# Mutating a nanobody against a DUF4399 protein

The target is a DUF4399 domain-containing protein from Burkholderiales, and the sequence used may be just one domain of it. The binder is a nanobody of 118 residues.

Target sequence: MKMKSLILGALLAFTTHFAFAQSVDFVEPKEGATVSSPFKVIFAVKGMTVAPAGDMAQNTGHHHLLINAASIPEGNVIPFDETHIHFGKGQTETEVALPPGKYKLTLQFANGAHQSYGSKLSKSIEITVK

Starting nanobody: QVQLQESGGGLVQAGGSLRLSCAGSGRIPSDSFIAWFRQAPGKEREFVSSIDWLTGITVYRDSVKGRFTIARDNAANAVYLQMNSLKPEDTAVYYCAAHEFSRLKNYWGQGTQVTVSS

The site is mostly loops. It includes the target's Ala53, Gly54 and Met56, the stretch from Val77 to Gln91 with its strand residues Ile85 and His86, and Ala113 to Gln115. Numbering is sequential along each chain and follows no antibody scheme.

Every structure and outcome here is a computed prediction, untested by experiment. Each variant is built on, and compared with, the best design so far, called the template.

## 1. N106L

Under N106L, the interface is predicted to become much weaker. The binder's Asn106, in CDR3, rests against the target's Phe80. Leucine might seem a natural partner for that ring, yet the variant has no reliable placement on the target. The polar amide may matter, perhaps for the shape of the loop. Asn106 stays.

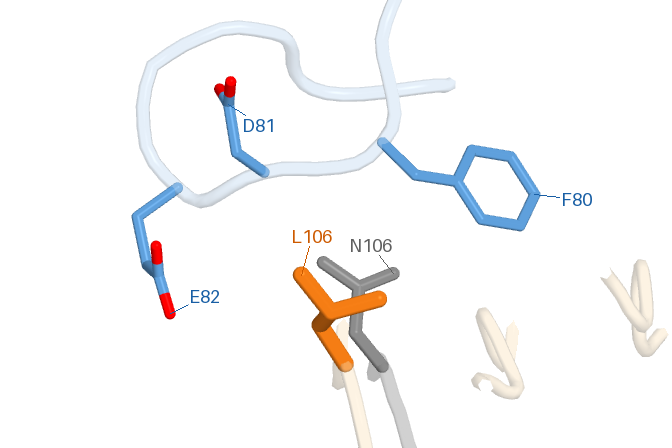
N106L near the target's Phe80, Asp81 and Glu82, with the old side chain gray, the new one orange and target residues blue. The close-ups each come from a single predicted structure, whose polar contacts are dashed; the text follows the consensus of the predictions, so the two can differ.

## 2. I57V/F101Y

When you put I57V/F101Y into the binder, predicted affinity rises. In CDR2, the smaller Val57 keeps isoleucine's contact with the target's Met56 and adds Gly54. In CDR3, Tyr101 still lies against the target's Ala53, Gly88 and His114, and trades His86 for Lys89. It also hydrogen-bonds to His114 and, through its own backbone, to Gln91.

Elsewhere, the binder's Val59 reaches the target's Ala113, and its His99 gains a hydrogen bond to the His86 backbone. Tyrosine's hydroxyl plausibly helps, but neither mutation is tested alone. Both enter the template.

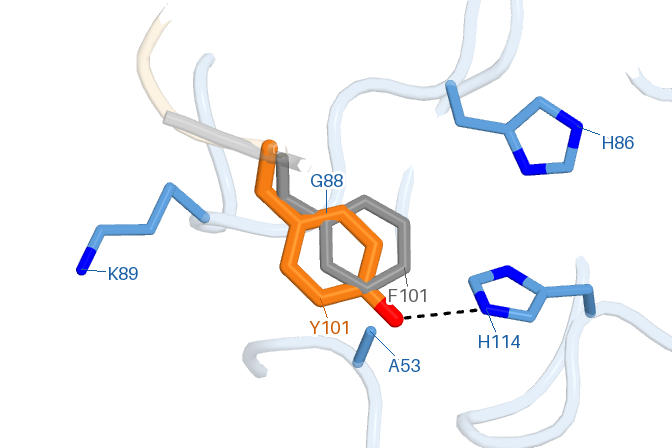
F101Y among the target's Ala53, His86, Gly88, Lys89 and His114.

## 3. H99Y

With H99Y, modelled affinity worsens. In CDR3, both histidine and tyrosine pack against the target's Phe80 and His86 and hydrogen-bond to the His86 backbone. The contacts therefore don't explain the loss, although the larger ring may fit less comfortably. His99 is kept.

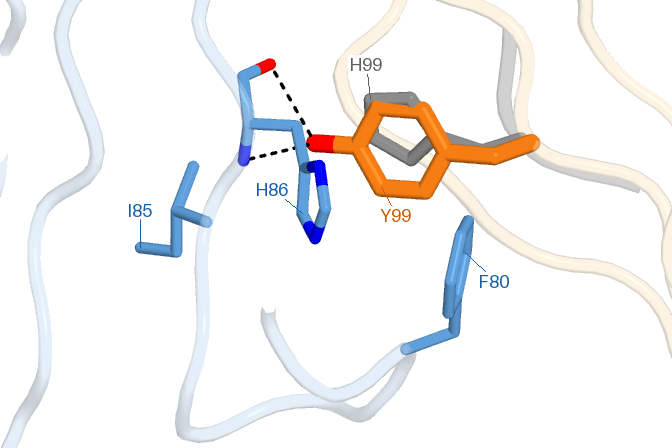
H99Y beside the target's Phe80, Ile85 and His86.

## 4. S102D

Once S102D is made, the binder is expected to hold the target more loosely. The CDR3 residue Ser102 touches the target's Lys89, and so does aspartate, but no salt bridge appears. An opposite charge nearby is no guarantee of a gain, since a carboxylate is costly to strip of water. Serine remains.

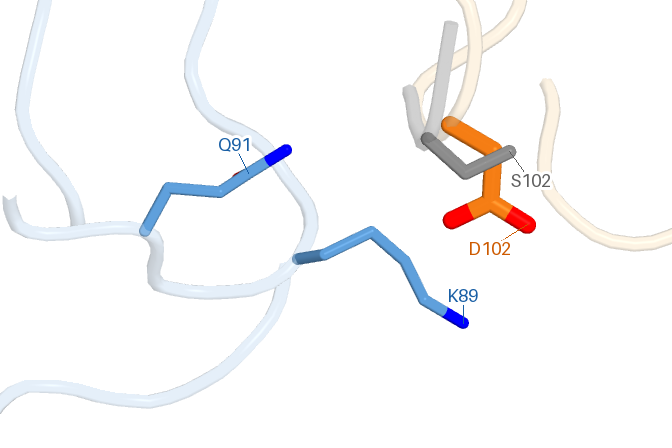
S102D with the target's Lys89 and Gln91.

## 5. F33Q/E100D

F33Q/E100D is predicted to bring a large impairment. In the template, Phe33 of CDR1 sits against the target's Phe80, His86 and His114, while Glu100 of CDR3 has no lasting contact. With the ring replaced and the acid shortened, the model cannot place the binder with confidence. This variant alone cannot tell us which mutation is responsible, and it is dropped.

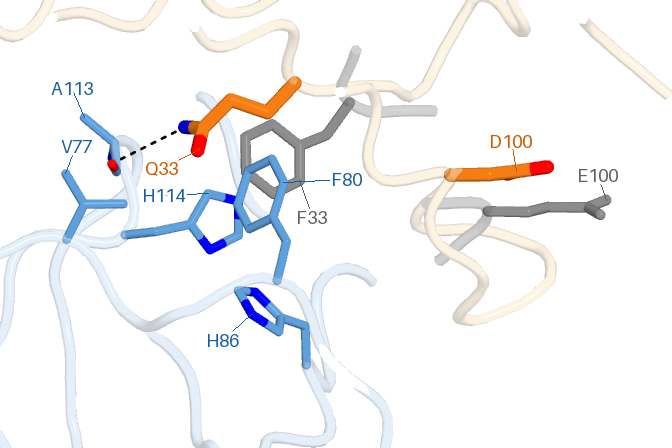
F33Q/E100D with the target's Val77, Phe80, His86, Ala113 and His114.

## 6. F33Q

The model suggests that F33Q alone leaves affinity much higher than before. Gln33 still packs against the target's Phe80 and His114, and now hydrogen-bonds to His86 and His114. An amide can donate and accept hydrogen bonds, so it probably suits these histidines better than a phenyl ring does. The binder's framework Phe37 also gains the target's Pro79, and Val57 gains Ala113. This variant becomes the template.

The comparison implicates E100D in the previous result, at least alongside Gln33. Glu100 may support the loop without steadily touching the target.

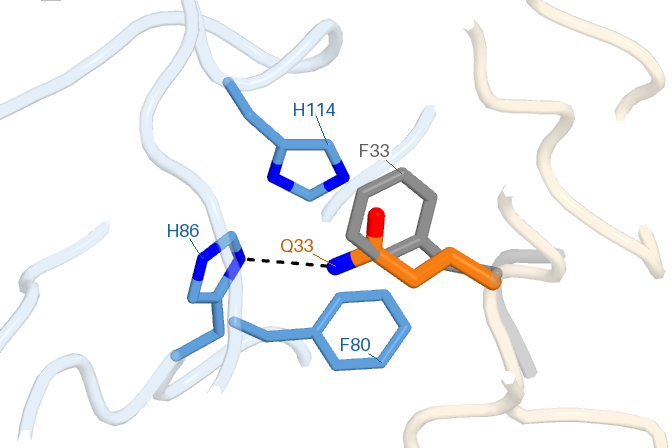
F33Q with the target's Phe80, His86 and His114.

## 7. S102A

Under S102A, the computed interface becomes much weaker. Alanine lacks only serine's hydroxyl, yet the contact with the target's Lys89 disappears. Since aspartate also falls short, this CDR3 position seems to prefer a small, neutral, polar group. The template keeps Ser102.

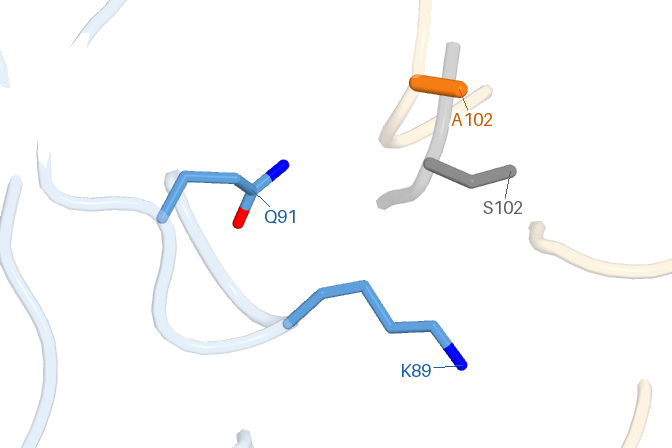
S102A near the target's Lys89 and Gln91.

## 8. D52A

When you introduce D52A, predicted affinity falls sharply. Asp52, in CDR2, only grazes the target's Ala53 and Gly54. Alanine makes no steady contact, and the binder's Thr55 loses Gly54 as well. That knock-on loss suggests the aspartate helps position CDR2, so it is retained.

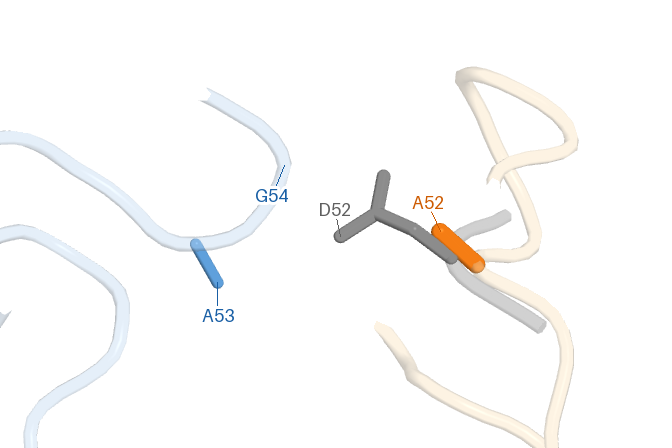
D52A beside the target's Ala53 and Gly54.

## 9. V59F/H99M

For V59F/H99M, expected affinity is far worse. The binder's Val59, in CDR2, normally nestles against the target's Val77, Ala113 and Gln115, and its His99 hydrogen-bonds to the His86 backbone. The variant finds no convincing binding mode. Phenylalanine may crowd its site, and methionine cannot replace histidine's hydrogen bond, but the effects cannot be separated. Neither mutation is kept.

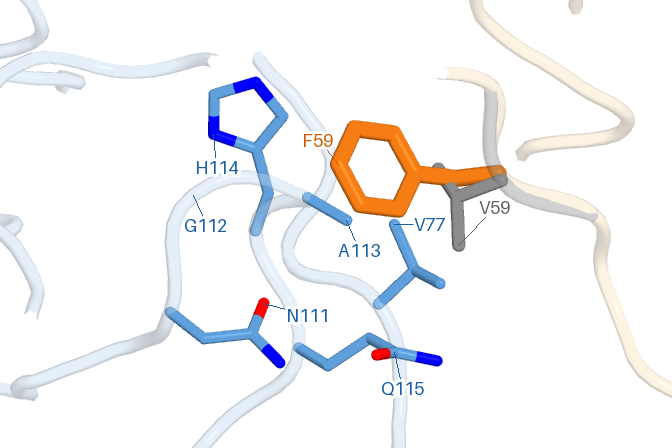
V59F laid onto the earlier design's pose, near the target's Val77 and Asn111 to Gln115.

## 10. D52N/A98L

With D52N/A98L in place, the binder is predicted to bind far more loosely. Asn52 gains a hydrogen bond to the backbone of the target's Ala53 and packs against Gly54. In CDR3, however, Leu98 loses alanine's faint contact with the target's Phe80. The binder's Gln33 also loses its hydrogen bonds to His86 and His114, and Phe37 leaves Pro79.

The local gain seems outweighed by disruption elsewhere, which either mutation could cause. The template is unchanged.

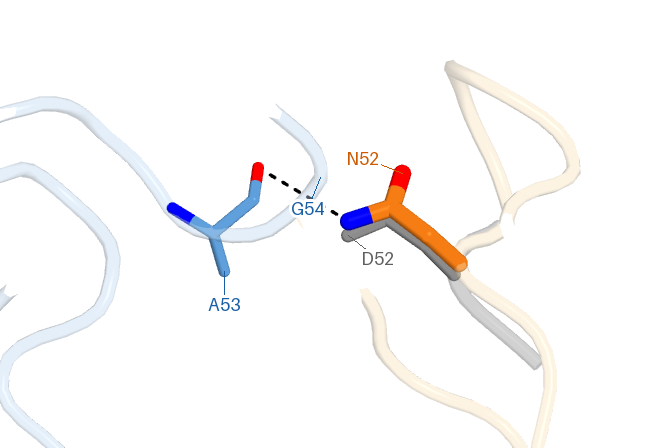
D52N next to the target's Ala53 and Gly54.

## 11. T58A

T58A is a probable wash for predicted binding. Thr58, in CDR2, just brushes the target's Ala113, and alanine gives up that contact at no clear cost. This side chain appears to contribute little. With nothing gained, the template keeps threonine.

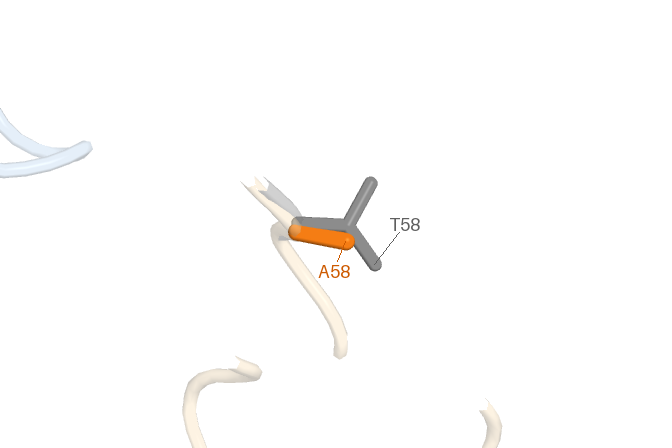
T58A, with no target residue close enough to be drawn.

## 12. L104F

The model suggests that L104F leaves affinity far lower than before. Leu104, in CDR3, lies on a hydrophobic patch formed by the target's Ile85 and Phe87. Phenylalanine is also hydrophobic, but no dependable complex emerges. Its broad, rigid ring may be the wrong shape for the patch. Leu104 stays.

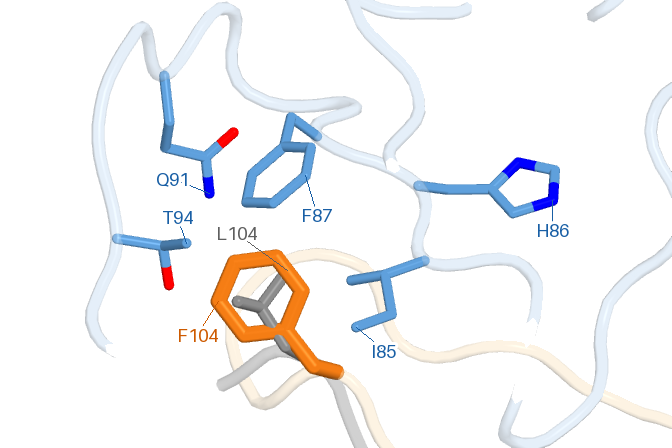
L104F by the target's Ile85, His86, Phe87, Gln91 and Thr94.

## 13. Y101Q/N106Q

Under Y101Q/N106Q, the interface is expected to weaken greatly. In CDR3, the first mutation removes the ring that covers the target's Ala53, Gly88 and His114, and the second lengthens the amide beside its Phe80. The binder's placement becomes uncertain. Either change could be responsible, and both are discarded.

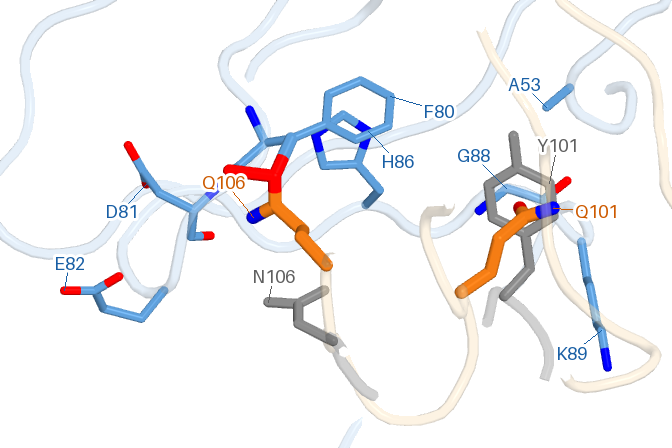
Y101Q/N106Q with the target's Ala53, Phe80, His86, Gly88 and Lys89.

## 14. Q33G/D52S

When you put Q33G/D52S into the binder, modelled affinity drops steeply. Glycine removes the CDR1 side chain that hydrogen-bonds to the target's His86 and His114, while serine replaces the CDR2 aspartate near Ala53 and Gly54. No reliable complex results. Both positions have already proved sensitive, so both may contribute. The template stands.

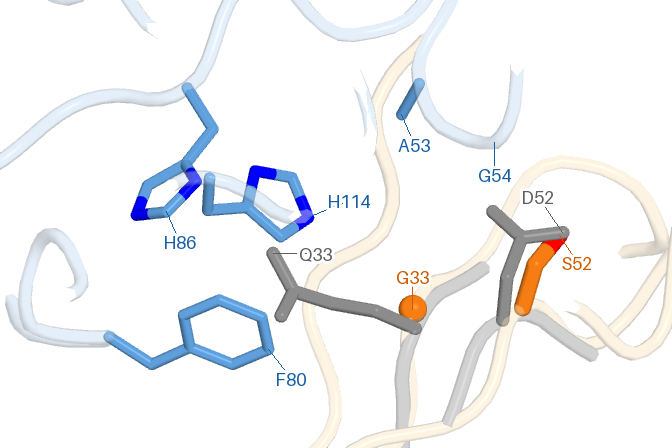
Q33G/D52S with the target's Ala53, Gly54, Phe80, His86 and His114.

## 15. T55Y/L104S

With T55Y/L104S, predicted affinity worsens greatly. A bulky ring replaces the CDR2 threonine that touches the target's Gly54, and a small polar residue replaces the leucine on its Ile85 and Phe87. The model settles on no clear arrangement. Lost hydrophobic packing is a plausible cause, though crowding by tyrosine cannot be excluded. Neither mutation is carried forward.

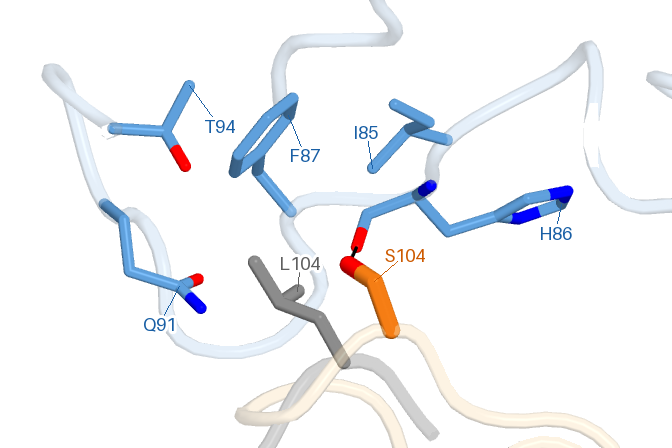
L104S near the target's Ile85, His86, Phe87, Gln91 and Thr94.

## 16. L104M

Once L104M is made, the binder is expected to hold the target much more loosely. Methionine is hydrophobic and close to leucine in size, but unbranched and more flexible. Even so, the variant cannot be placed reliably. Together with L104F, this suggests that the target's Ile85 and Phe87 favor leucine's particular shape. Leucine remains.

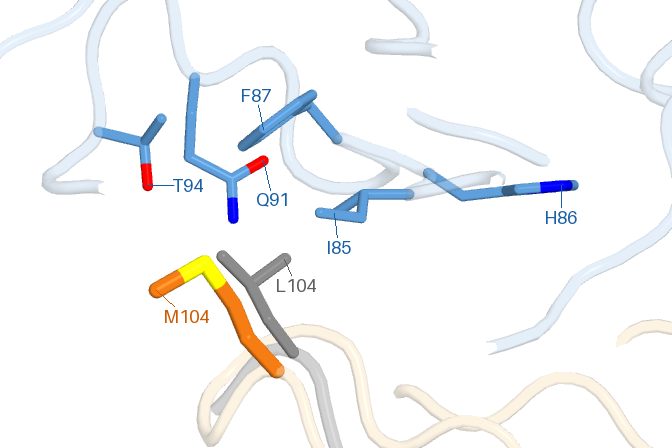
L104M laid onto the earlier design's pose, near the target's Ile85, His86 and Phe87.

## 17. S102Y/N106Y

S102Y/N106Y is predicted to impair binding severely. Large rings replace the compact polar CDR3 residues that meet the target's Lys89 and Phe80, and the model finds no trustworthy complex. Both positions have resisted single mutations, but their shares of this loss are unknown. The variant is dropped.

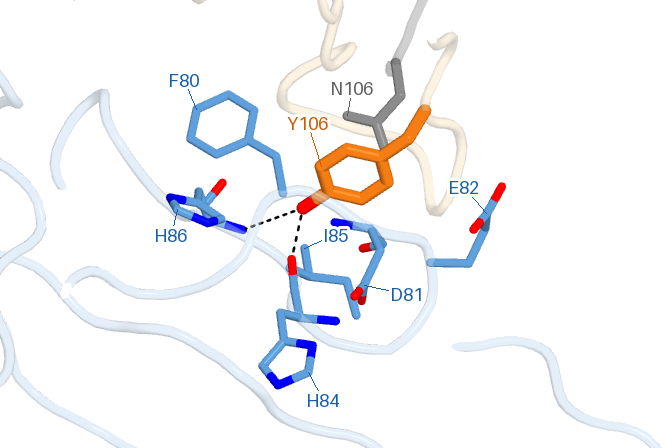
N106Y near the target's Phe80, Asp81, Glu82, His84, Ile85 and His86.

## What this target wants

The best design comes from variant 6 and carries F33Q/I57V/F101Y. It is predicted to bind far better than the starting nanobody, with a confidently modelled interface.

Final nanobody: QVQLQESGGGLVQAGGSLRLSCAGSGRIPSDSQIAWFRQAPGKEREFVSSIDWLTGVTVYRDSVKGRFTIARDNAANAVYLQMNSLKPEDTAVYYCAAHEYSRLKNYWGQGTQVTVSS

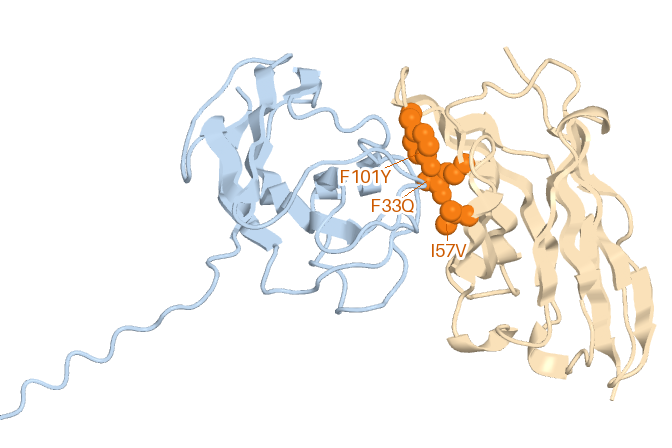
The whole final complex, with the target pale blue, the binder pale orange and side chains that differ from the start as orange spheres.

The predictions favor enclosing the target's Phe80, here with the binder's Gln33, Ala35, Phe37, Ala97, His99 and Asn106. Beside it, the target's His86 and His114 appear to reward hydrogen-bonding partners. Glutamine at binder position 33 is the best-supported choice, with histidine at 99 and tyrosine at 101, although the tyrosine's benefit is seen only together with Val57.

Around this center, the predictions favor well-fitted hydrophobic residues: the binder's Leu104 on the target's Ile85 and Phe87, Val57 by Met56, and Phe47 and Val59 on Val77. They also favor compact polar residues at 102 and 106, namely serine against the target's Lys89 and asparagine against Phe80.

They argue against enlarging His99, adding a negative charge at 102, or exchanging Leu104 even for a similar residue. Finally, sparse contact does not make a position safe to mutate. The binder's Thr58 tolerates alanine, but Asp52 and probably Glu100 are best left alone.